Interviewer: The target is large ribosomal subunit protein eL20 from the TACK group: MEVKEFLVEGEVRLKDGWKKFKVKRRGIKEEDVKEKVYSDMGGRFKVKRSAVKIYKVQALEGEEVVEDAA

The starting binder is a nanobody: QVQLVESGGGSVQAGGSLRLSCAASGRTSSIKAMAWFRQAPGKERENVAVIDYIFDFAYYAESVKGRFTISRDNAKNTVYLQMNSLKPEDTAVYYCAATVRHYAPLRDPDDADYWGQGTQVTVSS

The two are predicted to dock like this:
């Protein structure tokens, strides 16, 4: 089982409004990277999980990315 | 160790614009966020804007939202603060700050691991 890079897209509610994010994170599977994002948001910004919306998690399998479709 | 050097401060009439720069040097790859704070005479140092490196977004104090924009140039290890529609209430010493701690969002001064020297911004009527 290999560490992969995932594209994680969502938004978080902060004091000055909702902030969209689209970030790459490394992990073994989707659930791992989602939990990392929730935990980072909670620890970093002191927000509850309900303030974080994750819309998309997509593995980037080491193939060359030829377009920005995801 | 990280060093921060600010520039771009000065005097301007109300309604004017200024752009502050903060050049980071040293172990810049460890930086997790950078921010601008300001301190007016007789007041506590307050957060103005943060650019978060973990999630790649910016957030602002309510008093500057819509007028100020924080941005970065990773190739130059530099963070900018574009200040538009300046008001006399924006008069303060502006400080650049950085944190290398993963769970320090740089909203409070205690989150900062490194500070710049400060640059004066004066807005006259």
């Amino acid at each position: 089982m290999e560490v992969k890079e995932f594209l994680v897209e969502g938004e978080v509610r902060l004091k000055d409004g909702w902030k969209k994010f689209k970030v790459k994170r490394r992990g073994i599977k989707e659930e791992d990277v989602k939990e990392k994002v929730y935990s980072d948001m909670g620890g970093r910004f002191k927000v509850k999980r309900s303030a974080v919306k994750i819309y998309k998690v997509q593995a980037l399998e080491g193939e060359e990315v030829v377009e920005d479709a995801a | 160790q990280v060093q921060l050097v600010e520039s771009g401060g000065g005097s301007v009439q109300a309604g004017g614009s200024l752009r502050l720069s903060c050049a980071a040097s040293g172990r810049t790859s460890s930086i997790k966020a950078m921010a601008w704070f300001r301190q007016a005479p007789g007041k506590e140092r307050e957060n103005v804007a943060v650019i978060d490196y973990i999630f790649d977004f910016a957030y602002y104090a309510e008093s500057v939202k819509g007028r100020f924009t924080i941005s970065r140039d990773n190739a130059k290890n530099t963070v900018y603060l574009q200040m538009n529609s300046l008001k006399p209430e924006d008069t303060a010493v502006y400080y650049c700050a950085a944190t290398v701690r993963h769970y320090a969002p740089l909203r409070d001064p205690d989150d900062a691991d490194y500070w710049g020297q400060g640059t004066q911004v004066t807005v006259s009527s």

Where does it sit?

Designer: Numbering each chain sequentially, it covers the target's helical D40, M41, G43, R44 and F45, strand residues including V12, K19, F21 and R25, and a loop bearing L14, K15 and D16. The binder's CDR2 and CDR3 make most of the contacts. Every structure and change in binding here is computed, with no measurement to confirm it.

Interviewer: Each step edits the best design so far, the reference. What does H102→E do? In CDR3, H102 hydrogen-bonds to the target's D40 and, through its backbone, to R44.

Designer: It is expected to hurt badly, and no reliable pose emerges. Glutamate probably puts a repelling charge beside D40.

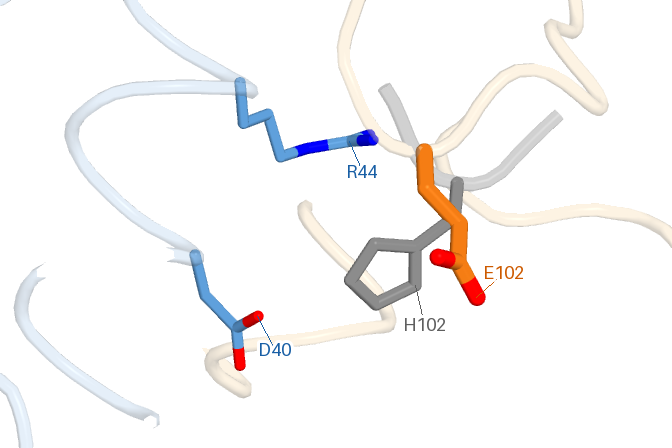
H102→E near the target's D40 and R44, with the old side chain gray, the new one orange and target residues blue. Each close-up shows one of several predicted models, with close polar atoms joined by dashes; the text follows the consensus of the predictions, so the two can differ.

Interviewer: What about I54→R, F55→L, H102→R and Y103→D together? I54 touches the target's R25 and R44; F55 meets F21, D40, M41 and F45; H102 meets D40 and R44; Y103 meets G43 and R44.

Designer: The set ranks far worse, with no dependable placement. No single edit can be blamed.

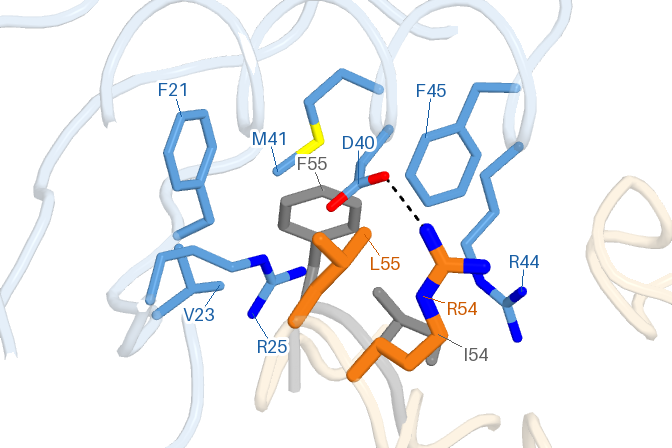
F55→L and I54→R, with the target's F21, R25, M41, R44 and F45.

Interviewer: And D52→T, I54→Y, F57→Y and H102→Y? Besides the I54 and H102 contacts, these involve D52's salt bridge to the target's R44 and F57's seat against V12, L14, K19 and F45.

Designer: They are predicted to be very damaging, leaving the pose uncertain. Losing the salt bridge may contribute, but the effects are entangled.

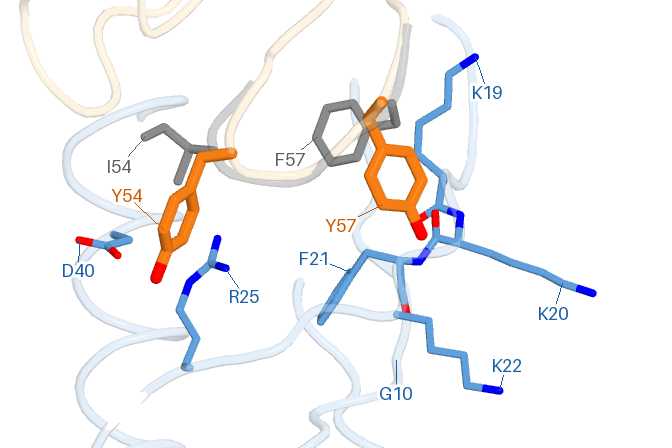
F57→Y and I54→Y overlaid on the earlier pose, near the target's K19, F21, R25 and D40.

Interviewer: Take I54→R alone. This CDR2 isoleucine leans on the target's R44, with a backbone hydrogen bond to R25.

Designer: That ranks far worse and yields no trustworthy complex. A positive charge is probably unwelcome near those arginines.

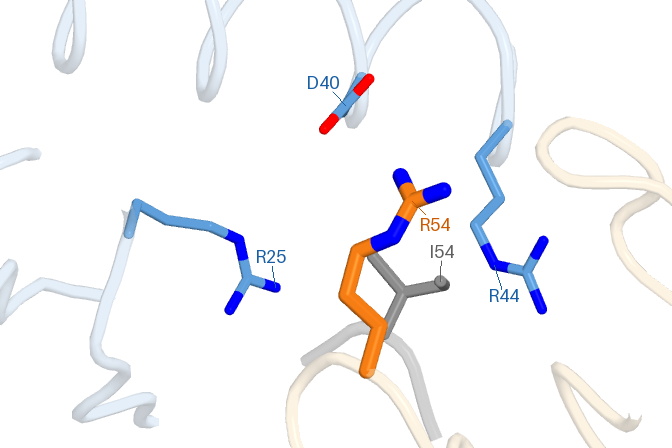
I54→R overlaid on the earlier pose, beside the target's R25, D40 and R44.

Interviewer: Next come A58→P, H102→E, Y103→D and R107→D. A58's backbone bonds to the target's K19, H102 engages D40 and R44, Y103 lies against G43 and R44, and R107 grazes F45.

Designer: The combination is expected to help and becomes the reference. P58 and E102 keep their backbone bonds, though the D40 contact goes. D103 only brushes G43 and R44, D107 has no lasting contact, and the binder's R101 gains a backbone bond to R44. Added negative charge may suit this basic surface, and proline may stiffen CDR2. No edit earns individual credit, but since H102→E alone is predicted to hurt, context evidently matters.

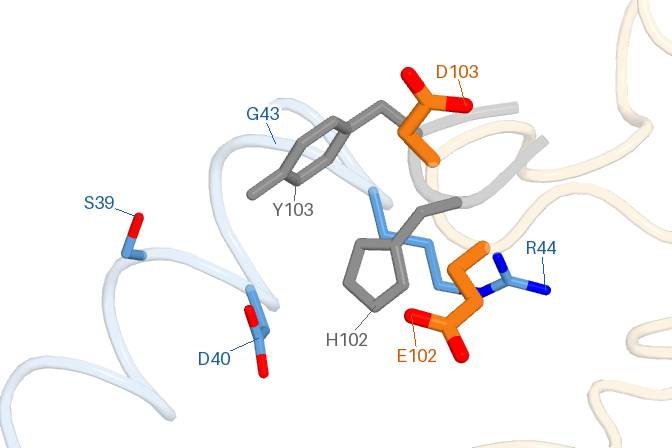
Y103→D and H102→E, with the target's D40, G43 and R44.

Interviewer: How does D52→S fare? The CDR2 aspartate pairs with the target's R44.

Designer: It is predicted to be very harmful, with no settled pose. Serine can hydrogen-bond but cannot supply the charge R44 seems to need.

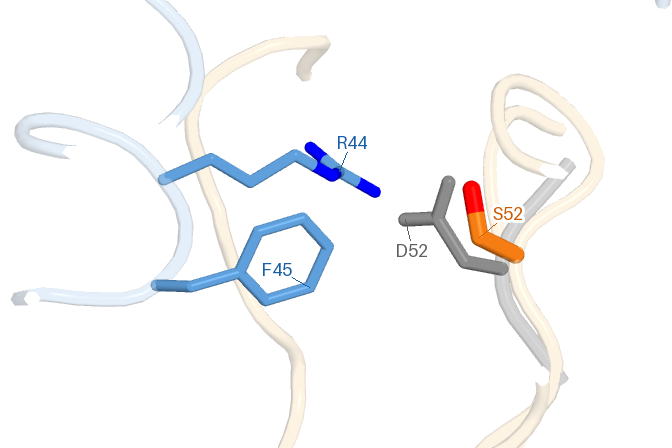
D52→S overlaid on the earlier pose, near the target's R44 and F45.

Interviewer: And Y53→A, at a CDR2 position with no consistent target contact?

Designer: It ranks far worse, and the binder cannot be placed reliably. The contacts don't explain this; perhaps the side chain supports the loop's shape.

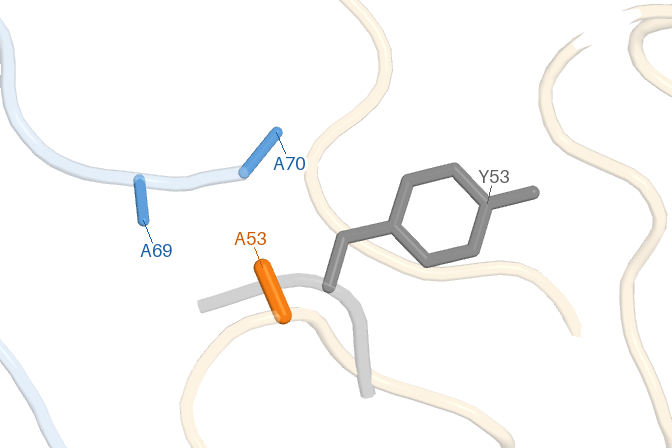
Y53→A overlaid on the earlier pose, with the target's A69 and A70.

Interviewer: In CDR1, K32 has a backbone hydrogen bond to the target's R44. What happens with K32→E?

Designer: It is expected to hurt. The bond survives, so the contacts offer no explanation, but extra negative charge isn't favored everywhere.

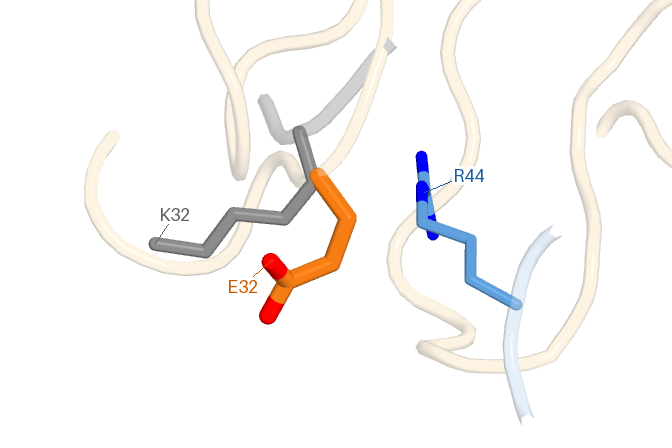
K32→E beside the target's R44.

Interviewer: In the reference, CDR3's A104 also has a backbone bond to R44. What about A104→W?

Designer: The edit is predicted to be highly damaging, and no clear pose results. Tryptophan is probably too bulky where the loop runs so close to the target.

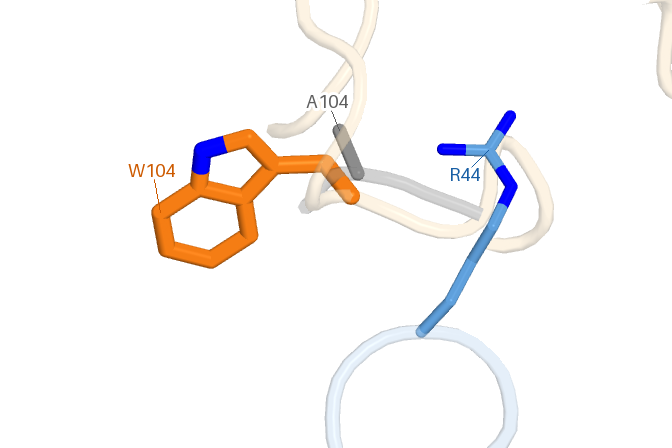
A104→W overlaid on the earlier pose, beside the target's R44.

Interviewer: And F57→S? That CDR2 ring nestles among the target's V12, L14, K19 and F45.

Designer: Serine ranks far worse, without a credible pose. A small polar group would leave that largely hydrophobic patch uncovered.

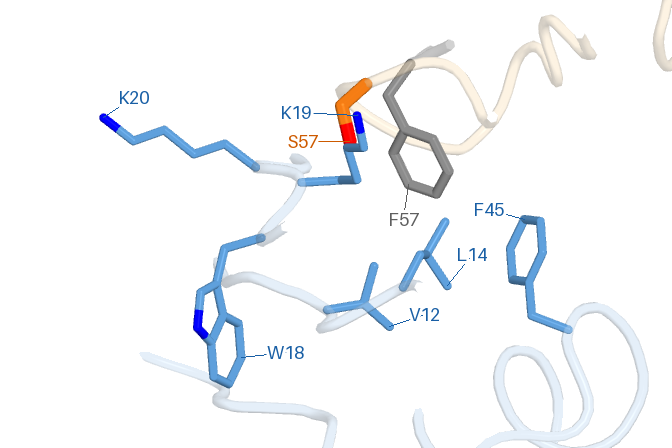
F57→S overlaid on the earlier pose, near the target's V12, L14, K19 and F45.

Interviewer: CDR3's P105 rests against the target's F45. What does P105→S do?

Designer: It is predicted to be advantageous and is carried forward. S105 still touches F45 and adds a backbone-to-backbone hydrogen bond with R44, plausibly because serine has the amide hydrogen that proline lacks. The binder's N47 also gains a hydrogen bond to the target's K15, and Y59 settles against that lysine.

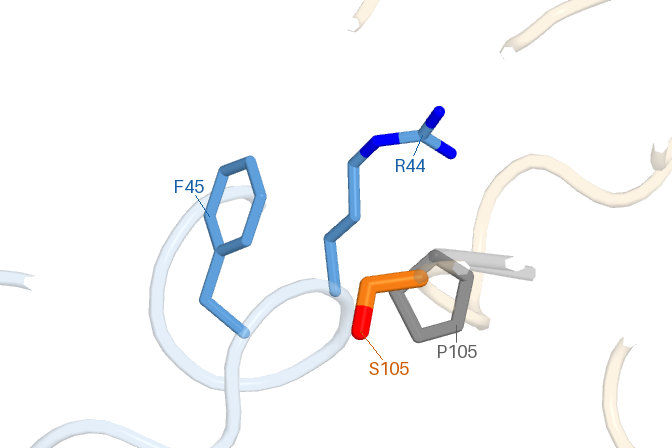
P105→S, with the target's R44 and F45.

Interviewer: What of I54→E, where isoleucine lies against the target's R44?

Designer: It ranks far worse. E54 forms a salt bridge with the target's R25, but the packing against R44 goes, as does A104's backbone bond to it. With either charge faring poorly here, nonpolar contact seems worth more than an ion pair.

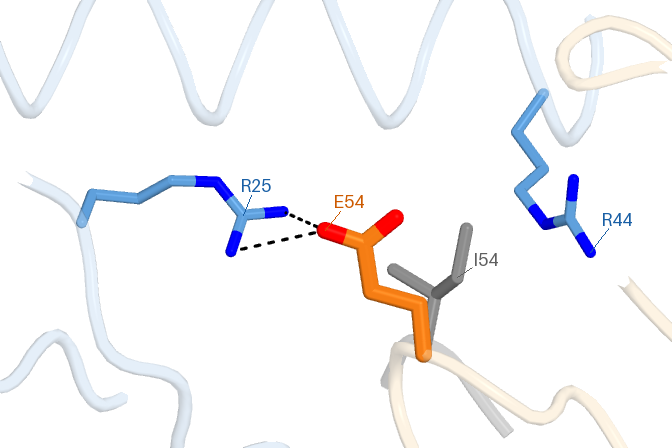
I54→E, with the target's R25 and R44.

Interviewer: And Y53→L, where the tyrosine has no regular partner on the target?

Designer: It is predicted to be tolerated, ranking about the same, so the reference keeps tyrosine. Leucine finds no partner either. Compared with alanine, this suggests the loop needs bulk here, though not necessarily a ring.

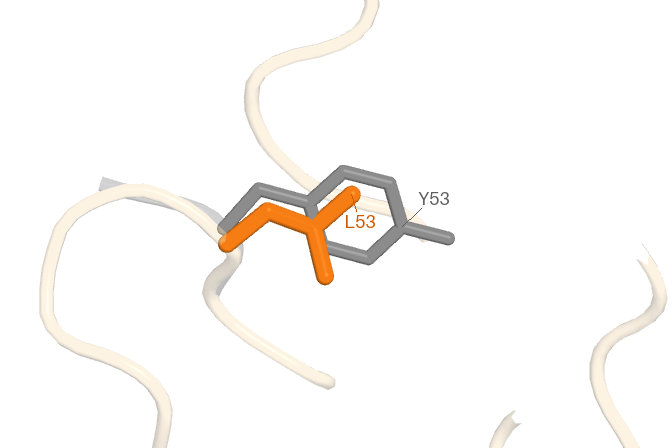
Y53→L, with no target residue close enough to draw.

Interviewer: CDR2's F55 now contacts the target's F21, V23, M41, R44 and F45. How about F55→L alone?

Designer: That is expected to hurt severely, and the pose becomes unreliable. Leucine is hydrophobic too, but probably cannot fill the space between strand and helix as a flat ring does.

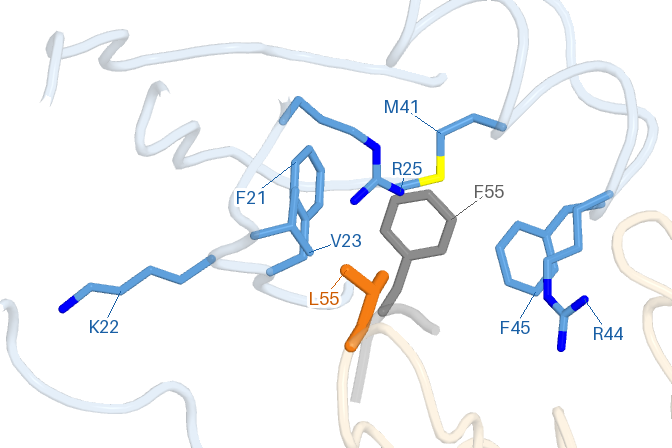
F55→L overlaid on the earlier pose, near the target's F21, V23, M41, R44 and F45.

Interviewer: What about L106→G, at a CDR3 position without sustained target contact?

Designer: This ranks better and becomes the reference. Glycine makes no steady contact either, while A104's bond to the target's R44 and S105's contact with F45 disappear. The contacts don't account for the gain; the loop may simply adopt an easier conformation.

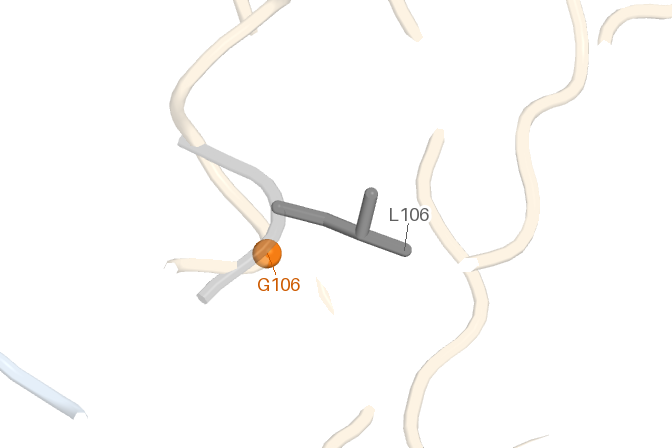
L106→G, with no target residue near enough to show.

Interviewer: Consider A33→W, D52→V, F57→Q and Y59→H. A33 skims the target's R44; D52 pairs with R44 and touches F45; F57 covers V12, L14, K19, F21 and F45; Y59 meets L14, K15 and F45.

Designer: Together they are predicted to be very harmful, with no convincing pose. They remove both a salt bridge and hydrophobic cover, so the cause can't be isolated.

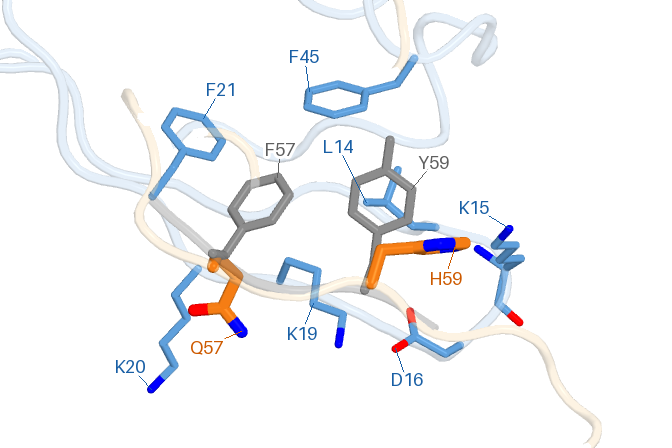
F57→Q and Y59→H overlaid on the earlier pose, near the target's L14, K15, K19, F21 and F45.

Interviewer: And F55→V, replacing the ring that meets the target's F21, V23, M41, R44 and F45?

Designer: Valine ranks far worse. The pose shifts: V55 meets K19 and F45, while the binder's I54 moves against V23, M41 and F45. F57 loses V12 and F45, and N47 loses K15. As with leucine, a smaller aliphatic group seems unable to hold the ring's place.

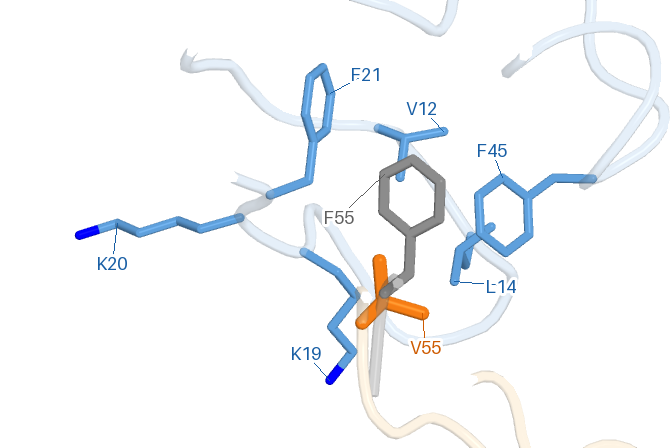
F55→V with the old binder overlaid on the new pose, near the target's K19, F21 and F45.

Interviewer: What does D52→L do, given the aspartate's salt bridge to the target's R44 and contact with F45?

Designer: It is expected to hurt greatly, with no well-defined complex. Leucine is similar in size but uncharged, which again points to the salt bridge.

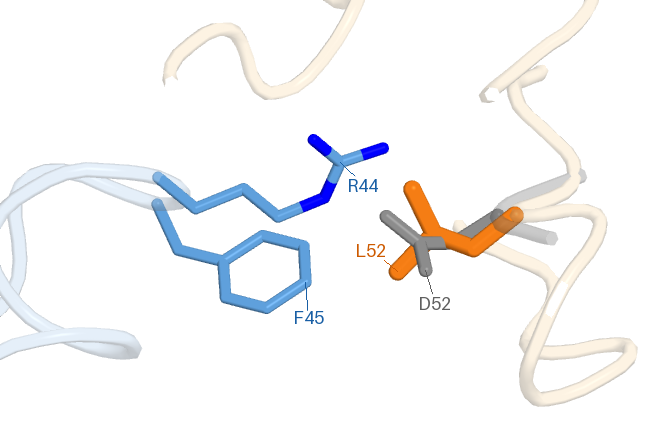
D52→L overlaid on the earlier pose, beside the target's R44 and F45.

Interviewer: And F57→N, where the ring spans the target's V12, L14, K19, F21 and F45?

Designer: It is predicted to be very damaging, leaving the placement in doubt. Like serine, asparagine is probably too small and polar for this patch.

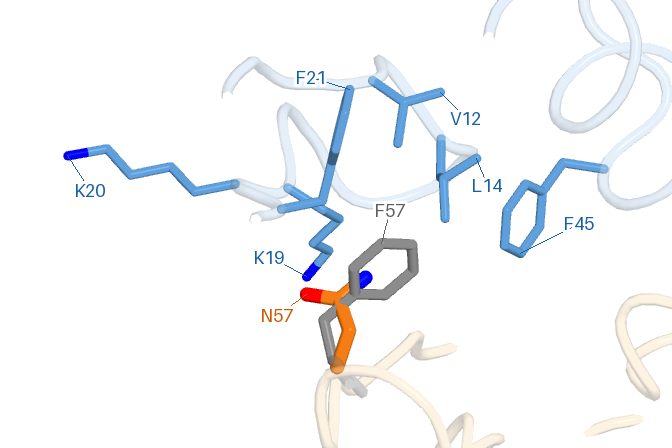
F57→N overlaid on the earlier pose, near the target's V12, L14, K19, F21 and F45.

Interviewer: Which design comes out best overall?

Designer: The one carrying A58→P, H102→E, Y103→D, P105→S, L106→G and R107→D: QVQLVESGGGSVQAGGSLRLSCAASGRTSSIKAMAWFRQAPGKERENVAVIDYIFDFPYYAESVKGRFTISRDNAKNTVYLQMNSLKPEDTAVYYCAATVREDASGDDPDDADYWGQGTQVTVSS

It ranks far better than the start, with a confidently predicted interface in which D107 forms a salt bridge with the target's K15.

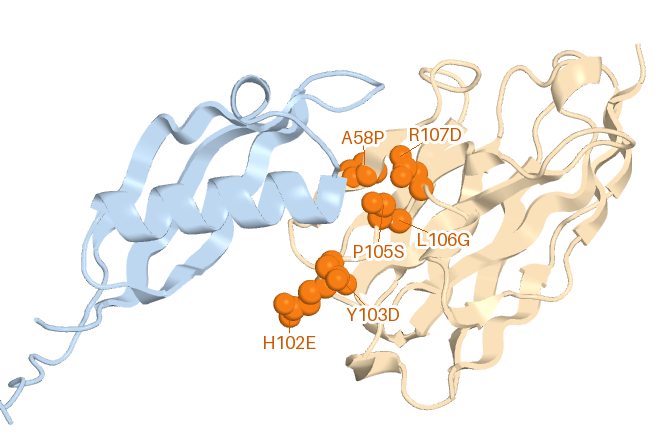
The final complex, with the target pale blue, the binder pale orange and the changed side chains as orange spheres.

Interviewer: So what does this target want from a binder?

Designer: The predictions favor phenylalanines at binder positions 55 and 57, covering the hydrophobic surface around the target's F21 and F45. They favor surrounding the target's R44 with aspartate at 52, a nonpolar side chain at 54, and hydrogen bonds from K32, E102 and S105. The binder's P58, Y59, Y60, K65, N47 and D107 hold the edge running from K15 to K19. Position 53 appears to need bulk, while CDR3 does well with small residues at 104 to 106. The predictions argue against shrinking either phenylalanine, neutralizing 52, charging 54, reversing the charge at 32, putting tryptophan at 104, or introducing glutamate at 102 on its own.